Target, a DUF4332 domain-containing protein from unclassified Chloroflexota: MDGLDRLPPRAGGSAAADVRIRALAVWPGLDRKKLARTCGDPVRVARLVERRTALPRESIIGILEGRS

Starting antibody Fv: VH: EVQLVESGGGLIQPGGSLRLSCAASGLTFSESAFSWVRQAPGKGLEWVSVILDSSFILYADSVKGRFTISRDNSKNTLYLQMNSLRAEDTAVYYCARQDGPRTSWGQGTLVTVSS VL: DIQMTQSPSSLSASVGDRVTITCQASQDIDNSVNWYQQKPGKAPKLLIYDADKLETGVPSRFSGSGSGTDFTFTISSLQPEDIATYYCQQIYVQTVTFGQGTRLEIK

The site spans target R22 to R32, together with R51 to T53 and I63. Heavy D53 and light D28, D30 and D50 form salt bridges with the site's arginines. The heavy loops also cover nonpolar target A25, V26, P28 and I63, while light CDR-L3 lies against target W27, P28, G29 and R52.

Antibody residues are marked heavy or light and numbered sequentially along each chain. All structures and effects on binding here come from computational prediction, and none is measured.

## Round 1

Light I91M/V93I: keep or toss, binding-wise?

Prediction: Toss; binding worsens sharply.

In the starting design, light I91 rests against target P28 and G29, sharing a backbone hydrogen bond with G29, and light V93 leans on target R52. The variant cannot be placed reliably, and neither edit can be singled out. The starting sequence remains the working design.

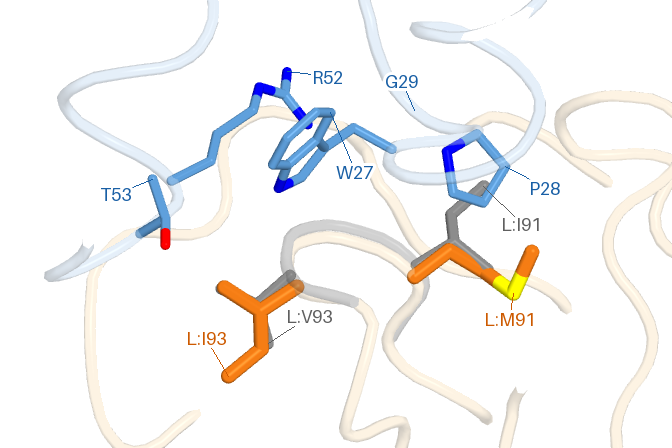
Light I91M/V93I overlaid on the earlier pose near target P28, G29 and R52, with old side chains gray, new ones orange and target residues blue. The close-ups each come from a single predicted structure, whose polar contacts are dashed; the text goes by what most predictions agree on, which may be fewer bonds.

## Round 2

Which direction does affinity move with heavy S54Y/Q98I?

Prediction: Downward.

Heavy S54 only grazes target S68, while heavy Q98 sits against target P28. The edits add an aromatic ring to CDR-H2 and remove an amide from CDR-H3. The resulting pose is uncertain, so the cause stays open, and both are dropped.

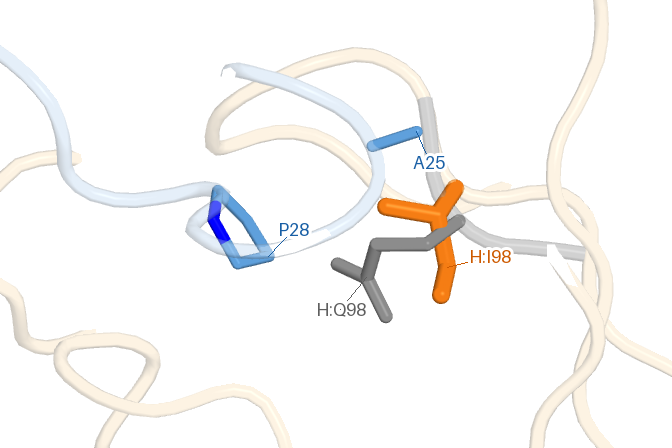
Heavy Q98I beside target A25 and P28.

## Round 3

Does heavy L52I improve binding, or is it a liability?

Prediction: Neither; it's about neutral.

In CDR-H2, leucine contacts target R22, whereas isoleucine, which branches closer to the backbone, meets target A25 and V26. One patch of packing seems to replace another of similar worth. The working design retains leucine.

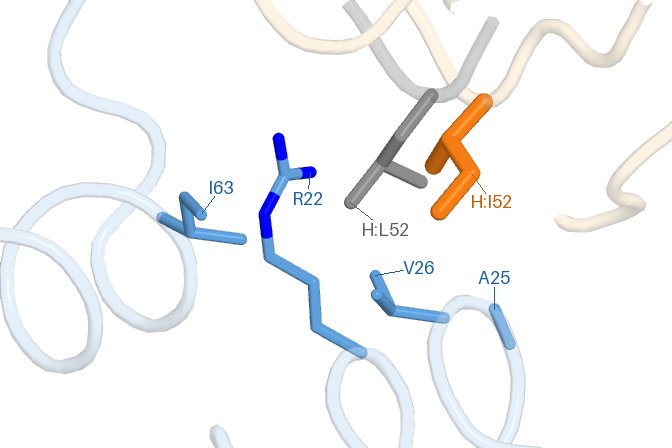
Heavy L52I among target R22, A25 and V26.

## Round 4

Light Y92E/Q94L: keep or toss?

Prediction: Toss; binding becomes much weaker.

Light Y92 lies against target R52 and hydrogen-bonds to it through the backbone, and light Q94 hydrogen-bonds to target W27 and T53. Glutamate lacks the ring, and leucine lacks the amide. Either loss could matter, but there is no dependable pose to consult.

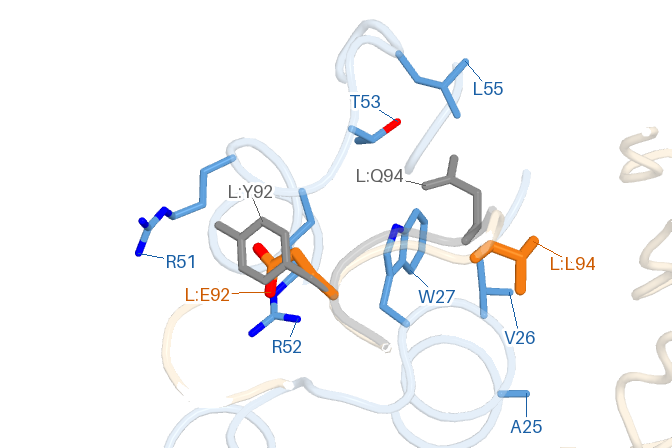
Light Y92E/Q94L overlaid on the earlier pose near target W27, R52 and T53.

## Round 5

Which way does affinity go with light D28W/I91S?

Prediction: Downward.

Tryptophan cannot reproduce the salt bridge from light D28 to target R51, and serine offers target P28 less nonpolar surface than light I91 does. Both are plausible costs, though the new contacts are unresolved. Neither edit is kept.

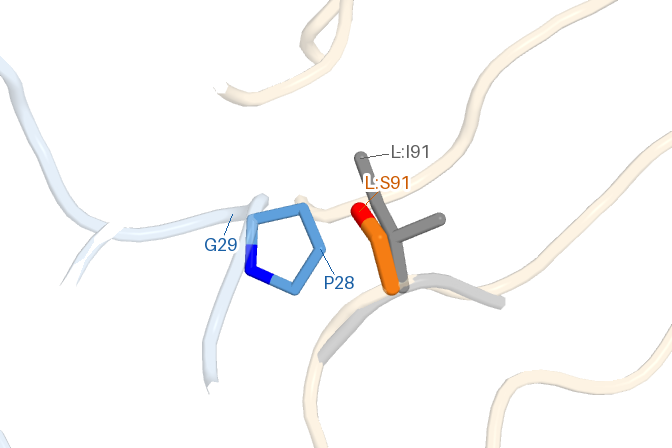
Light I91S beside target P28 and G29.

## Round 6

Is light D30E an improvement or a liability?

Prediction: Neither; binding is about the same.

Both acids bridge from CDR-L1 to target R51 and R52, suggesting that charge matters more here than length. Light S32 loses its hydrogen bond to the target G29 backbone without evident net cost. Aspartate stays.

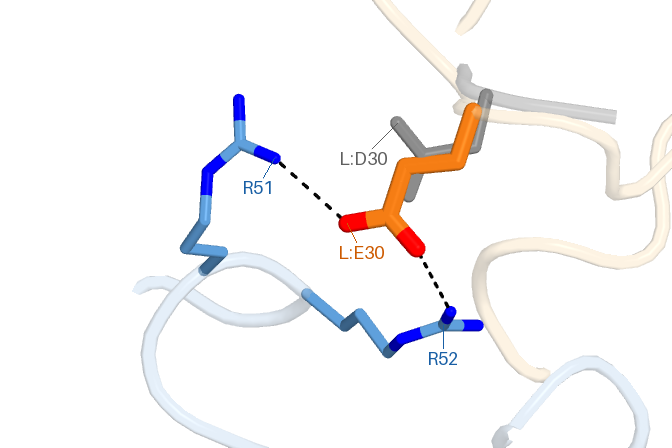
Light D30E with target R51 and R52.

## Round 7

Light Y92M: keep or toss, binding-wise?

Prediction: Toss; binding worsens.

Tyrosine gives target R52 a broad surface to lie against, and aromatic rings generally pair well with arginine's flat, charged end. Flexible methionine may be a poor substitute, although its placement is uncertain.

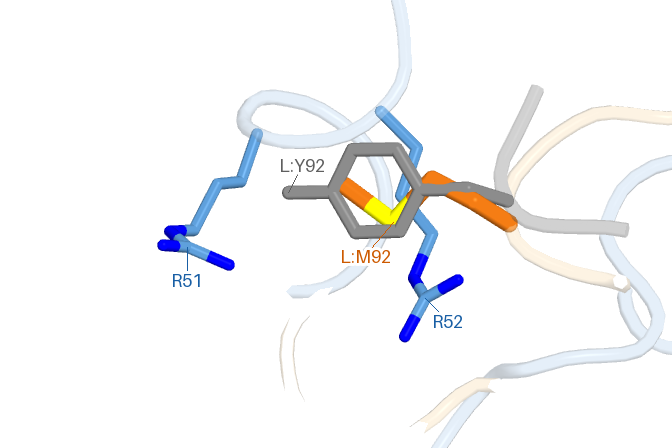
Light Y92M next to target R51 and R52.

## Round 8

Where does affinity move with light I91E?

Prediction: Steeply downward.

The edit brings a charge to where isoleucine covers target P28 and G29. No trustworthy pose emerges, but taking a carboxylate out of water to face a proline ring is likely to be costly. The edit is discarded.

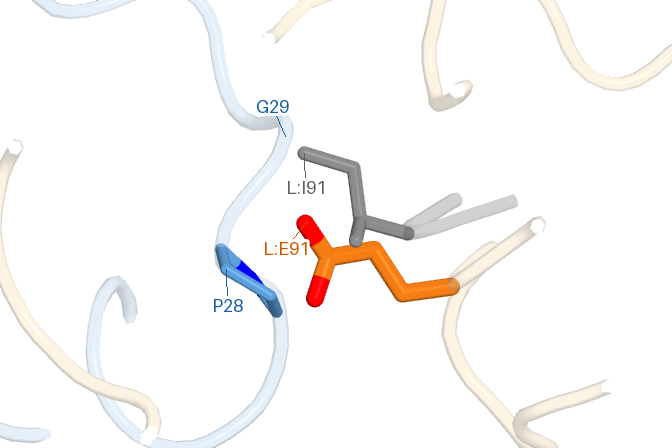
Light I91E overlaid on the earlier pose by target P28 and G29.

## Round 9

Does heavy D53A improve binding, or is it a liability?

Prediction: It's a severe liability.

Heavy D53 in CDR-H2 pairs with target R22. Alanine has no charge to offer, and the model no longer settles on a clear complex. That salt bridge appears to be an anchor, and aspartate stays.

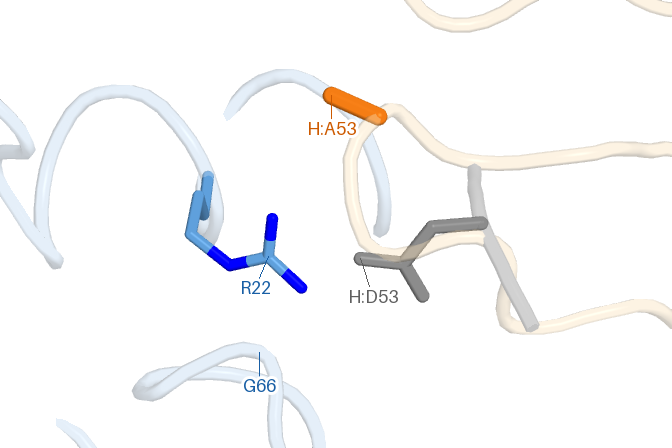
Heavy D53A overlaid on the earlier pose near target R22 and G66.

## Round 10

Light Q94P: keep or toss?

Prediction: Keep; binding improves greatly.

Glutamine's hydrogen bonds to target W27 and T53 give way to proline packing against target V26 and W27. The compact ring plausibly suits these nonpolar neighbours, and its restricted backbone may hold CDR-L3 in a useful shape. Light P94 joins the working design.

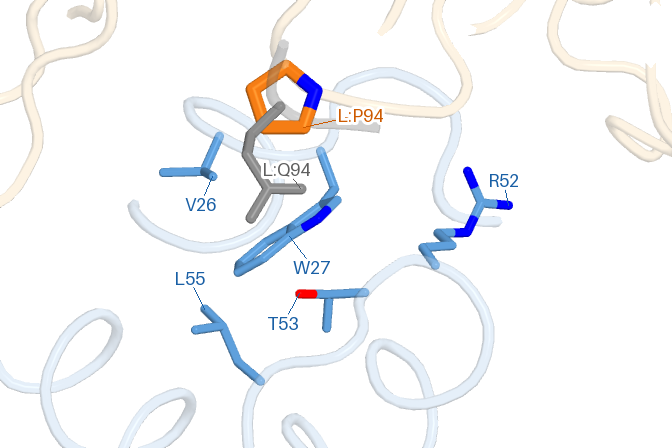
Light Q94P among target V26, W27 and T53.

## Round 11

Which direction does affinity move with light I91M alone?

Prediction: Nowhere; it roughly stays put.

Methionine preserves the contact with target P28 and the backbone hydrogen bond to G29, but no longer packs against G29. Elsewhere, heavy L52 gains target A25 and heavy S55 loses target S68. The loss in round 1 may therefore reflect light V93I, the pairing, or the earlier loop with light Q94. The working design is unchanged.

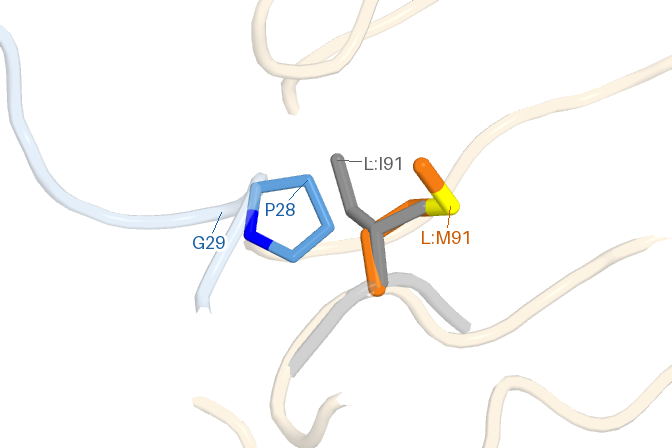
Light I91M beside target P28 and G29.

## Round 12

Does light P94V help binding, or is it a liability?

Prediction: It's a major liability.

Valine still touches target V26 and adds a backbone hydrogen bond to it, but gives up target W27. Light S32 also loses its hydrogen bond to target R52, while heavy L52 gains target A25. Nonpolar character alone seems insufficient, which points to proline's shape or rigidity. Proline stays.

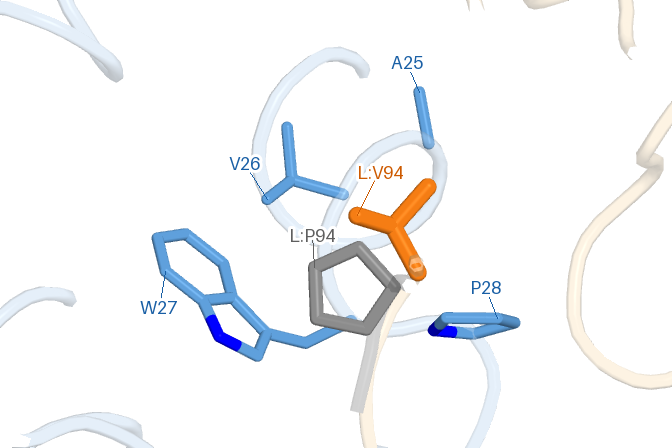
Light P94V near target V26 and W27.

## Round 13

Heavy L27R: keep or toss, binding-wise?

Prediction: Either. Binding is essentially unaffected.

Neither side chain makes lasting contact with the target from this CDR-H1 position, which probably explains why a new charge matters so little. The edit is not carried forward.

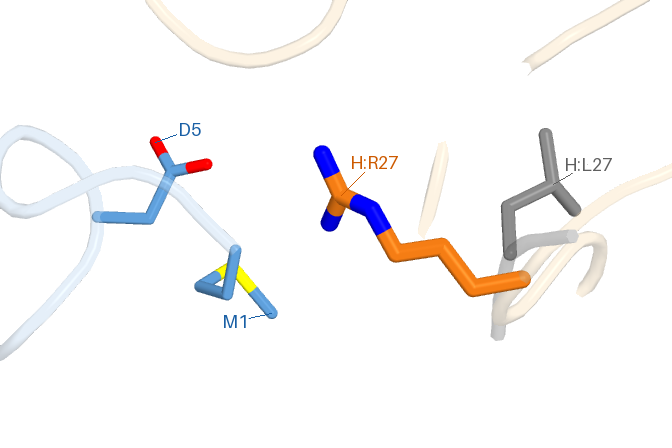
Heavy L27R with target M1 and D5.

## Round 14

Which way does affinity go with heavy G100V?

Prediction: Nowhere much; it holds steady.

Glycine in CDR-H3 just brushes target L24 and P28, whereas valine makes fuller contact with P28. The contacts do not explain why this brings no gain. The working design retains glycine.

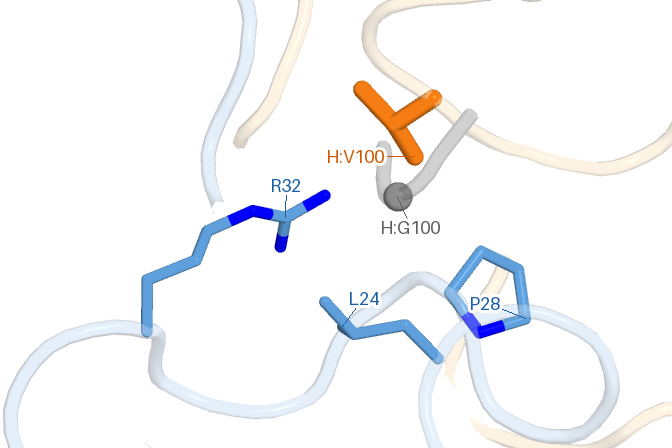
Heavy G100V among target L24, P28 and R32.

## Round 15

Does light Y92D improve binding, or is it a liability?

Prediction: It's a serious liability.

An acid might seem a natural partner for target R52, yet the variant has no reliable pose. With methionine also unfavorable here, the likely lesson is that tyrosine's ring supplies packing that charge cannot replace. Tyrosine stays.

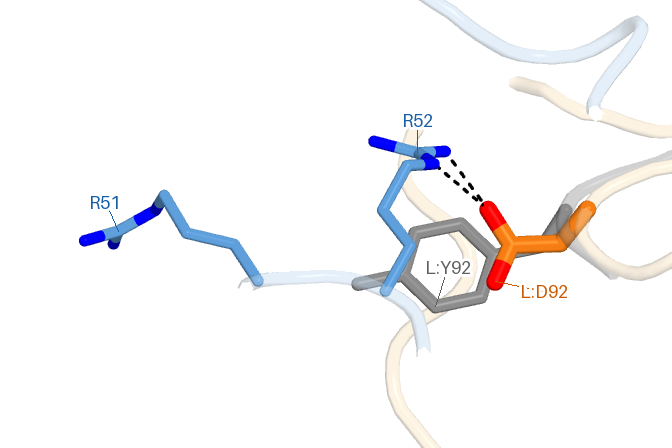
Light Y92D next to target R51 and R52.

## Round 16

Light V96L: keep or toss?

Prediction: Keep; binding improves.

Valine at this CDR-L3 position has no consistent contact with the target. Leucine, one carbon longer, reaches target P28 and probably helps by covering more of its nonpolar ring. Light L96 joins the working design.

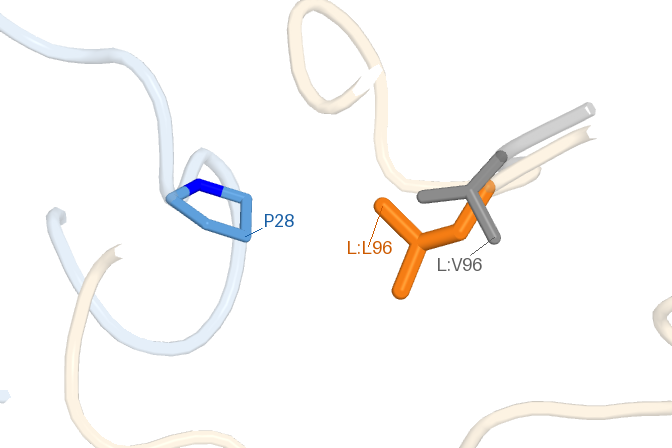
Light V96L with target P28.

## Round 17

Which direction does affinity move with light I91M/V93T?

Prediction: Upward.

Light M91 retains the packing against target P28 and the backbone hydrogen bond to G29. Where light V93 leans on target R52, threonine only skims target V26, W27 and R52. The heavy chain gains contacts: heavy L52 meets target A25, heavy Q98 hydrogen-bonds to that residue's backbone, and heavy P101 reaches target P28.

The pair may let the heavy loops seat more closely. Neither edit is tested alone on this working design, so the credit belongs to the combination, and both are kept.

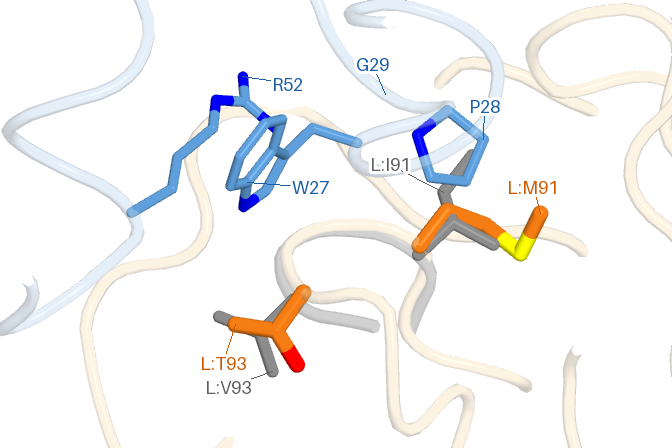
Light I91M/V93T among target W27, P28, G29 and R52.

## The resulting design

The best design carries light I91M/V93T/Q94P/V96L, all in CDR-L3, and is predicted to bind far better than the start, with a confidently modelled interface.

Its sequence: VH: EVQLVESGGGLIQPGGSLRLSCAASGLTFSESAFSWVRQAPGKGLEWVSVILDSSFILYADSVKGRFTISRDNSKNTLYLQMNSLRAEDTAVYYCARQDGPRTSWGQGTLVTVSS VL: DIQMTQSPSSLSASVGDRVTITCQASQDIDNSVNWYQQKPGKAPKLLIYDADKLETGVPSRFSGSGSGTDFTFTISSLQPEDIATYYCQQMYTPTLTFGQGTRLEIK

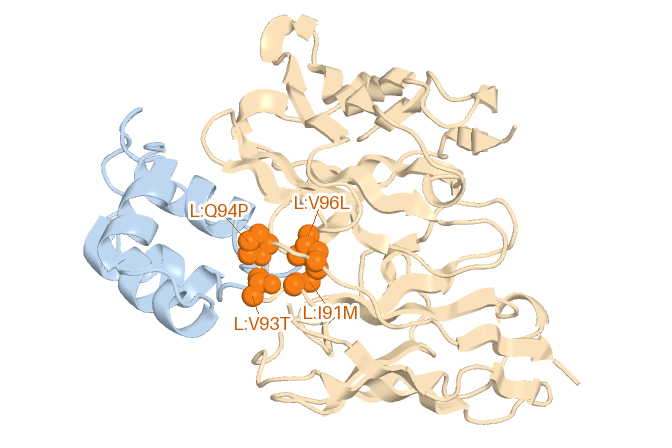
The whole final complex, with the target pale blue, the antibody pale orange and side chains that differ from the start as orange spheres.

## What this target wants

The predictions favor closely fitted nonpolar side chains around target A25 to P28. Proline at light 94 gives the largest gain, and leucine at light 96 adds reach. Light 91 suits isoleucine or methionine, with methionine plus light T93 doing best. Heavy A33, L52, F56 and P101 also cover this stretch.

Around the target's arginines, the predictions favor an acid at heavy 53 for R22 and tyrosine at light 92 for R52. The modelled interface also pairs light D50 with target R32, and either acid at light 30 with target R51 and R52.

They argue against removing the charge at heavy 53, adding an acid at light 91 or 92, trading light Y92 for methionine, or replacing light P94 with valine. Although the site is rich in arginine, the predictions favor keeping acids at the existing salt bridges and preserving the packing between them.